Interviewer: The target is NADH dehydrogenase [ubiquinone] 1 alpha subcomplex assembly factor 3, with this sequence: MSSSDQSPANRPHGFVPGGHQIDSYGNGGFRFAGMSHKGSVIAMPTGIQSWAVSMPTRIDVSSLTPVMVELGQIDMLLIGTGEKALPQDSPFARALRELGLAVDVMDTPSAARTYNVLFAEGRRVAAALLAVG

The binder is a nanobody, which starts as: EVQLVESGGGLVKPGGSLRLSCAASGFTFAVKVMAWFRQAPGKEREFVSAISRDGSTVYADSVKGRFTISRDNAKNSLYLQMNSLRAEDTAVYYCAAYGPGRGGRYSNYWGQGTLVTVSS

Predicted complex (target, then binder):
């Protein structure tokens, strides 16, 4: 018996389907698609969902499982690490690049702005963004 | 036709070991990043481990030190050695392949899964 790797009924909590730009950020959250979201987010061409990471020290490959599941839908991942950029050679970023993913690490405001530019250009970009205050 | 076929799942007691295998066909195995994911009933799919084409490995923190991923490019096979198994390791384990596709894009292929049950 074969199982479906792409079950359409298995949607994450807070999932907003489709590509959307990040309209604003701050006060521990983000606005997009006409709504406000409290907490961190992962934005992908297929949709935006919550990211259960609130601190830069908790960023790891496991927390990015939604990105890994959809790796073939993404040409590039931007990681917004909060108020301050973590190093480009952070362990999580190095691990992702070892797997062949184009990854850029920056502070969250810079990542959100860069994501919006690439999104507007029609690029298959994902962004994992820690909330900032 | 691309196929990934997992085997080696079964029932094992806590503290036990299992070795999962994934036989690949229909694509150039050596150039793909290979990975294991798992999905427990009622839970979201979870990344377990990946191995690059050059042999570099990445593990989820929950399995690091207990699980070992390996590949044999001559046999088009991916393996997961699972030691010190715990009840929370119970899940269907999926083999996945990622790598260069047409036009420089990654392609995603998934197996059907093999069930691992860790229970007294």
């Amino acid at each position: 018996m074969s199982s479906s790797d792409q079950s359409p009924a298995n949607r994450p909590h807070g999932f907003v389907p489709g590509g959307h730009q990040i309209d604003s950020y701050g006060n521990g959250g983000f606005r997009f698609a006409g709504m406000s979201h409290k907490g961190s987010v992962i934005a992908m061409p297929t949709g935006i969902q919550s990211w259960a990471v609130s601190m830069p020290t908790r960023i790891d490959v496991s927390s990015l499982t939604p990105v890994m599941v959809e790796l073939g839908q993404i040409d590039m991942l931007l990681i917004g690490t909060g108020e301050k950029a973590l190093p480009q050679d952070s362990p999580f970023a190095r691990a992702l690049r070892e797997l062949g993913l184009a990854v850029d690490v920056m502070d969250t405001p810079s990542a959100a702005r860069t994501y919006n530019v690439l999104f507007a250009e029609g690029r298959r970009v994902a962004a994992a963004l820690l909330a900032v205050g | 036709e691309v196929q990934l076929v997992e085997s080696g799942g079964g029932l094992v007691k806590p503290g036990g070991s299992l070795r999962l295998s994934c036989a690949a066909s229909g694509f150039t195995f050596a150039v793909k990043v290979m990975a294991w994911f798992r999905q427990a009933p009622g839970k979201e799919r979870e990344f377990v481990s990946a191995i690059s084409r050059d042999g570099s490995t990445v593990y989820a923190d929950s399995v690091k030190g207990r699980f070992t991923i390996s590949r044999d490019n001559a046999k088009n096979s991916l393996y997961l050695q699972m030691n010190s198994l715990r009840a929370e390791d119970t899940a269907v384990y999926y083999c996945a392949a990622y790598g260069p596709g047409r036009g420089g894009r990654y392609s995603n292929y998934w197996g059907q899964g093999t069930l691992v049950t860790v229970s007294s």

Where do they meet?

Designer: On a largely helical part of the target, where V61, M68, V69, L71, A95 and L99 offer hydrophobic side chains. Numbering is sequential along each chain, with no antibody scheme. Binder framework residues F37, F47 and W110 cover the target stretch from V61 to V69, while V33 in CDR1 and A50 and V58 in CDR2 gather around target L99. CDR3 reaches target M68, L71 and G72. All structures and effects on binding here are computed estimates, untested by experiment.

Interviewer: How does the S52->M mutant fare against the starting sequence?

Designer: It is predicted to fare far worse. Binder S52, in CDR2, only grazes target E98 and L99. A long methionine may not fit there, but the mutant has no reliable modelled placement, so crowding is only an inference. The start remains the parent sequence, the one we build on.

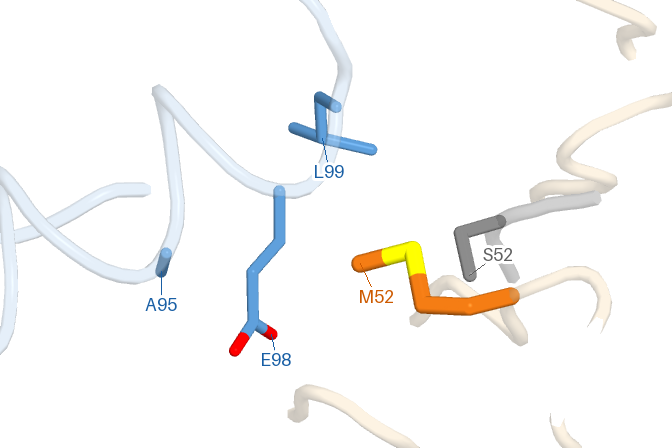
Binder S52->M near target A95, E98 and L99, with the old side chain gray, the new one orange and target residues blue. Throughout, dashed lines are the polar contacts of just the one model drawn; a bond that most other predictions lack is treated as absent in the text.

Interviewer: Is the mutant with A50->D and Y106->T a stronger binder?

Designer: No, it is predicted to be far weaker. Binder A50 rests against target L99, while Y106 in CDR3 skims target L71, G72 and G100. Burying an aspartate's charge against leucine would plausibly be costly. However, the mutant's binding geometry is uncertain, and either edit could contribute.

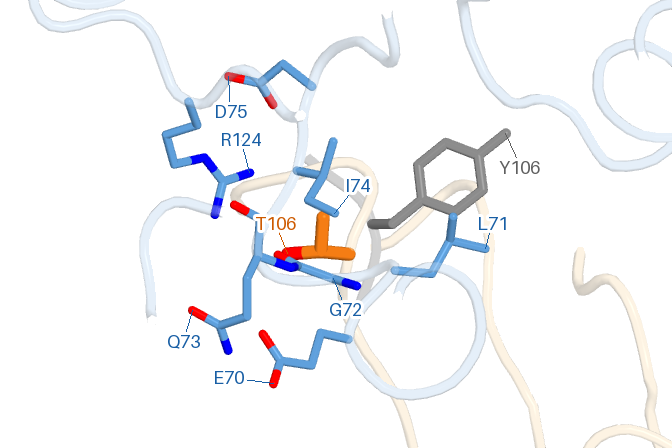
Binder Y106->T, overlaid on the parent's pose, near target E70 through D75 and R124.

Interviewer: Say whether Y106->L alone raises binding.

Designer: It doesn't; it lowers predicted binding. Leucine gives up the ring and hydroxyl of a tyrosine that only brushes the target. A purely hydrophobic side chain may suit this edge poorly, though the model cannot place the mutant well enough to show its contacts.

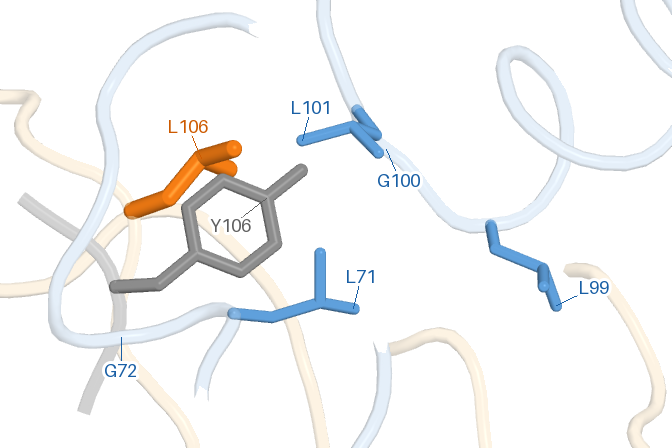
Binder Y106->L beside target L71, G72, L99 and G100.

Interviewer: Does the mutant with V33->W and R105->Y lose affinity?

Designer: Yes, predicted affinity is lost. Binder V33 sits against target L99, and tryptophan may be too bulky for that spot. In CDR3, R105 lies near target R124, so tyrosine would remove a pairing of positive charges. Any such relief fails to carry the pair, and without a dependable structure the cause stays open.

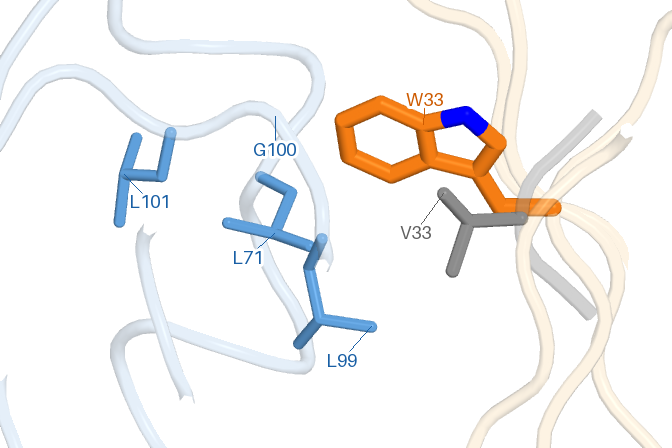
Binder V33->W near target L71, L99, G100 and L101.

Interviewer: Give me a call on V58->L with G99->A: keep, cut, or indifferent?

Designer: Keep; computed binding improves, and this becomes the parent sequence. Binder L58 retains valine's contacts with target V61 and L99 but loses A95. The nanobody shifts, and its F47 gains packing against target T65. Binder position 99, in CDR3, makes no lasting contact as either residue, though alanine could stiffen the loop. Neither edit can take the credit alone.

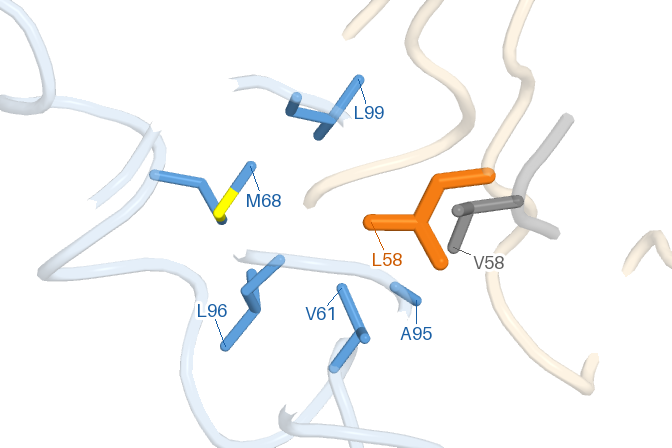
Binder V58->L among target V61, M68, A95, L96 and L99.

Interviewer: Are L58->P and R105->N likely to make the binder stickier?

Designer: No, it is expected to be less sticky. Binder P58 touches target A95 and L99 but lets go of V61, and proline may distort the local backbone. In this parent, binder R105 forms a salt bridge with target D75 and leans against R124 despite their shared charge. Asparagine keeps neither interaction, so both edits have a plausible cost.

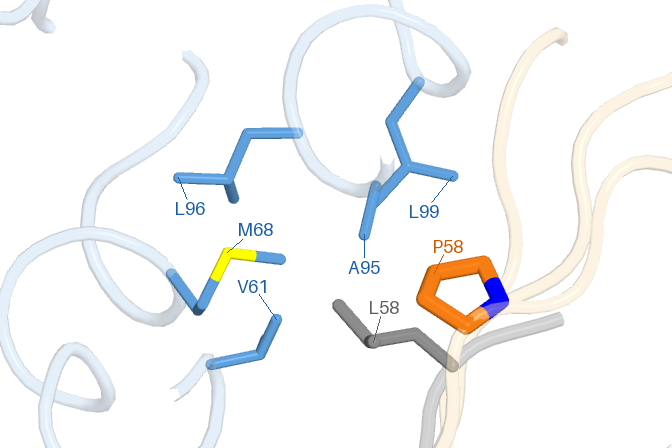
Binder L58->P near target V61, A95 and L99.

Interviewer: How does D54->G with N108->T fare against the parent sequence?

Designer: About equally in the predictions, so neither edit is carried forward. Binder position 54, in CDR2, has no persistent contact before or after. In CDR3, N108 hydrogen-bonds to the backbone of target V69 and G72 and rests against E70. Threonine keeps only the V69 bond, while binder Y106 settles against target G72, perhaps offsetting the loss.

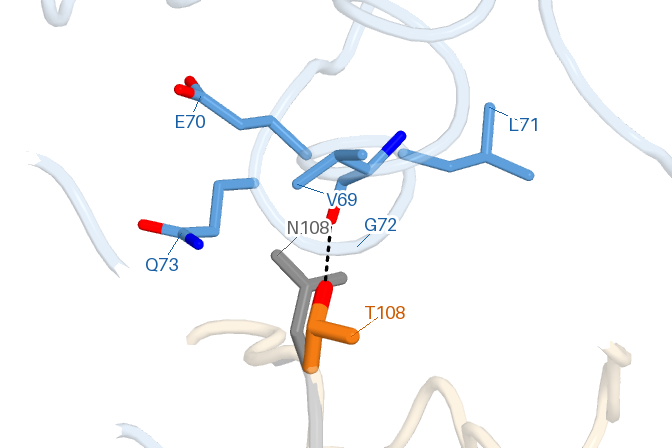
Binder N108->T beside target V69 through Q73.

Interviewer: Is the Y106->E mutant a stronger binder?

Designer: Yes, it is predicted to be stronger, and it becomes the parent sequence. The tyrosine makes only glancing contact with target G72 and R124, whereas glutamate packs against G72. Its negative charge may also suit a neighborhood containing target R124 and binder R105. The gain belongs to this single edit, but the charge explanation is an inference, since no salt bridge to the target appears.

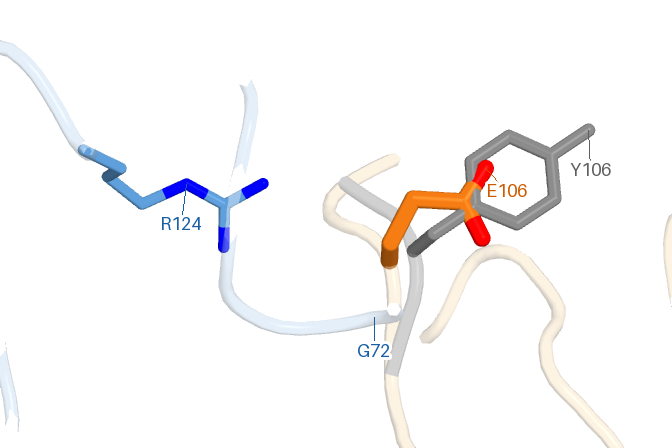
Binder Y106->E with target G72 and R124.

Interviewer: Say whether S56->K with N108->G raises binding.

Designer: It doesn't; modelled binding falls. Binder S56, in CDR2, lies against target E98. Lysine might seem a natural partner for that acid, yet it hardly engages E98 or L99. Glycine at binder 108 gives up the packing against target E70 and the hydrogen bond to the G72 backbone. The nanobody also moves, its L58 gaining target A95 and its E44 losing target P12. The two edits' effects cannot be separated.

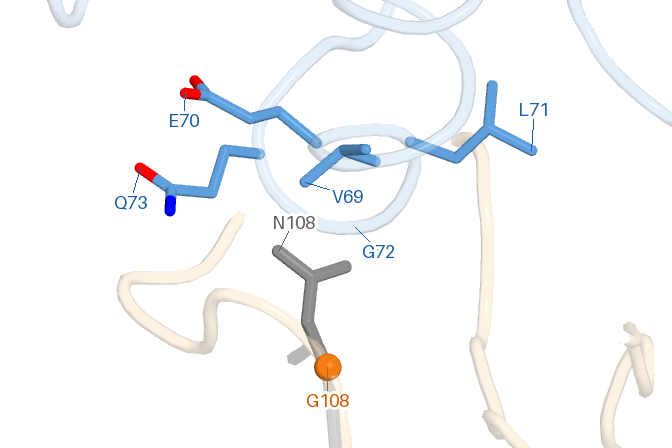
Binder N108->G near target V69, E70 and G72.

Interviewer: Does the mutant with I51->L and N108->R lose affinity?

Designer: Yes, the predicted loss is large. Binder I51, in CDR2, has a faint contact with target L99 that leucine does not sustain. Binder R108 loses the hydrogen bond to target G72, but packs against V69, bonds to its backbone and forms a salt bridge with E70. Binder L58 also picks up target A95. These contacts look favorable and do not explain the result, so a new salt bridge is no guarantee of improvement.

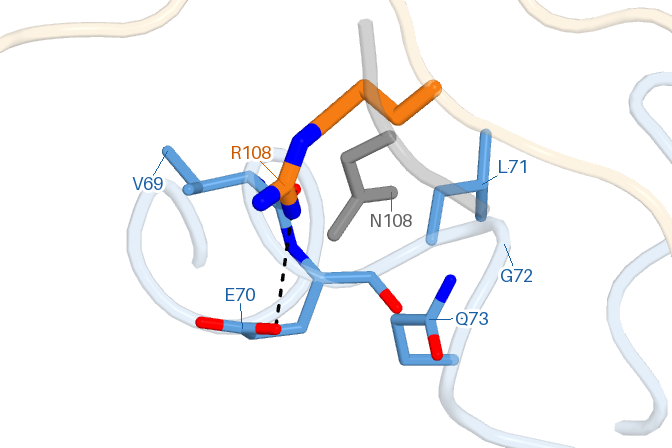
Binder N108->R alongside target V69, E70, L71 and G72.

Interviewer: What is your call on L58->V with R102->E: keep, cut, or indifferent?

Designer: Keep; predicted binding improves, making this the parent sequence. Back as valine, binder 58 touches target A95 as well as V61 and L99, and binder W110 gains contact with target P8. Binder 102, in CDR3, has no stable contact with either charge, so any effect may come through loop shape or longer-range electrostatics. Position 58 has now changed in both directions within improved pairs, so these mutants do not settle whether valine or leucine is preferable.

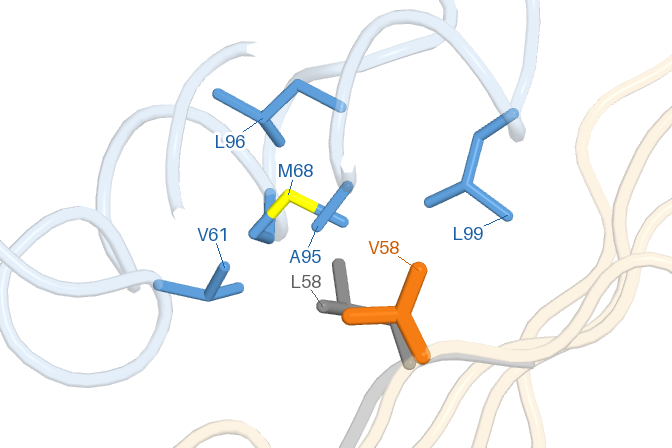
Binder L58->V among target V61, M68, A95, L96 and L99.

Interviewer: Are Y98->H and R105->Y likely to make the binder stickier?

Designer: No, the prediction is less sticky. Binder Y98, in CDR3, hydrogen-bonds to the backbone of target M68 and lies against L71. The shorter histidine touches L71 and G72 but lacks that bond. Tyrosine at binder 105 removes the like-charge pairing with target R124, along with the packing there. Either loss could matter.

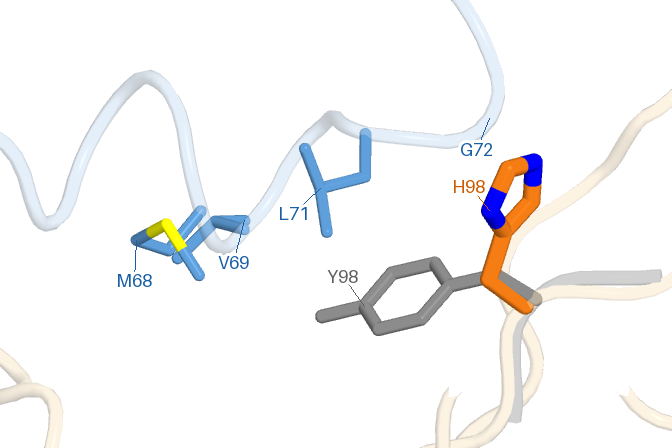
Binder Y98->H near target M68, V69, L71 and G72.

Interviewer: How does I51->F with Y98->N fare against the parent sequence?

Designer: Far worse, by the computed estimate. Binder N98 loses both the bond to target M68 and the packing against L71, and only grazes G72. Binder N108 trades its contacts with target E70 and G72 for a bond to the V69 backbone, and binder R105 no longer sits close to the charge of target R124. That suggests a rearranged CDR3. Binder F51 makes no steady contact, though its bulk could disturb the nanobody itself.

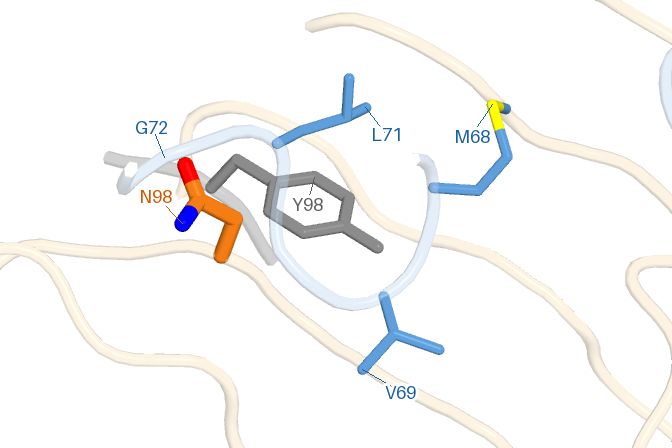
Binder Y98->N beside target M68, V69, L71 and G72.

Interviewer: Is the mutant with Y98->A alone a stronger binder?

Designer: No, it is predicted to be far weaker. Alanine reaches neither the target's M68 backbone nor L71, leaving only a light touch on G72. This edit isolates the tyrosine's importance, probably because its ring supplies packing while holding a hydroxyl far enough out to make the hydrogen bond.

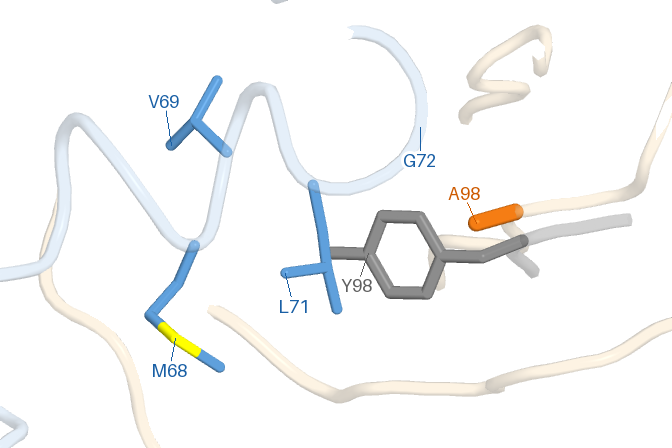
Binder Y98->A with target M68, V69, L71 and G72.

Interviewer: Say whether E106->M raises binding.

Designer: It doesn't; it lowers predicted binding. Methionine still rests against target G72, while binder R45 loses its packing against target P8. Touching G72 therefore seems insufficient to account for glutamate's advantage. A preference for negative charge would fit this result and the earlier ones at binder 106.

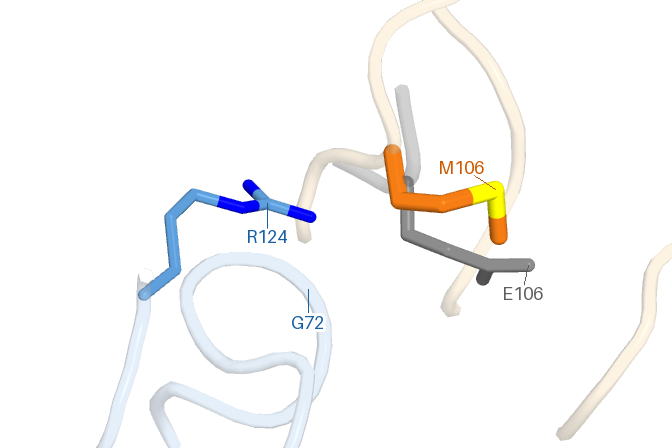
Binder E106->M near target G72 and R124.

Interviewer: Which sequence comes out best overall?

Designer: The one carrying G99->A, R102->E and Y106->E, with position 58 back at its starting valine. Its predicted binding is far better than the start's, and its interface is modelled with confidence. It reads: EVQLVESGGGLVKPGGSLRLSCAASGFTFAVKVMAWFRQAPGKEREFVSAISRDGSTVYADSVKGRFTISRDNAKNSLYLQMNSLRAEDTAVYYCAAYAPGEGGRESNYWGQGTLVTVSS

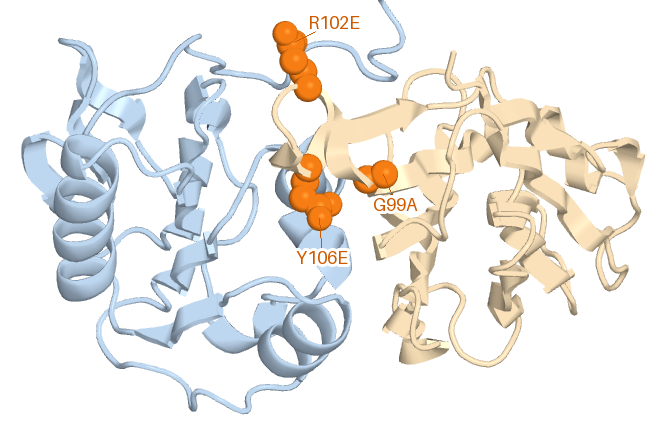
The final complex, with the target pale blue, the binder pale orange and side chains that differ from the start as orange spheres.

Interviewer: What does this target want from a binder?

Designer: The predictions favor hydrophobic cover for its helices. Binder F37, F47 and W110 provide aromatic packing across target V61, T65, M68 and V69, although no mutant tests them. Around target L99, the favored design has compact side chains at binder V33, A50, S52 and V58, with leucine also workable at 58. Methionine at 52 is strongly disfavored. Tryptophan at 33, aspartate at 50, proline at 58 and replacements for I51 are suspect, but appear only in paired edits.

In CDR3, the clearest predicted preferences are tyrosine at binder 98, reaching target M68 and L71, and glutamate at binder 106, beside target G72 and near R124. Binder N108 suits the target backbone at G72; threonine seems tolerated, while glycine and arginine occur in poorer pairs. Binder A99 and E102 accompany gains without being tested alone, and every pair that replaces R105 does worse despite its nearby like charge. Above all in this loop, the predictions argue against shrinking Y98 or trading E106 for a hydrophobic side chain.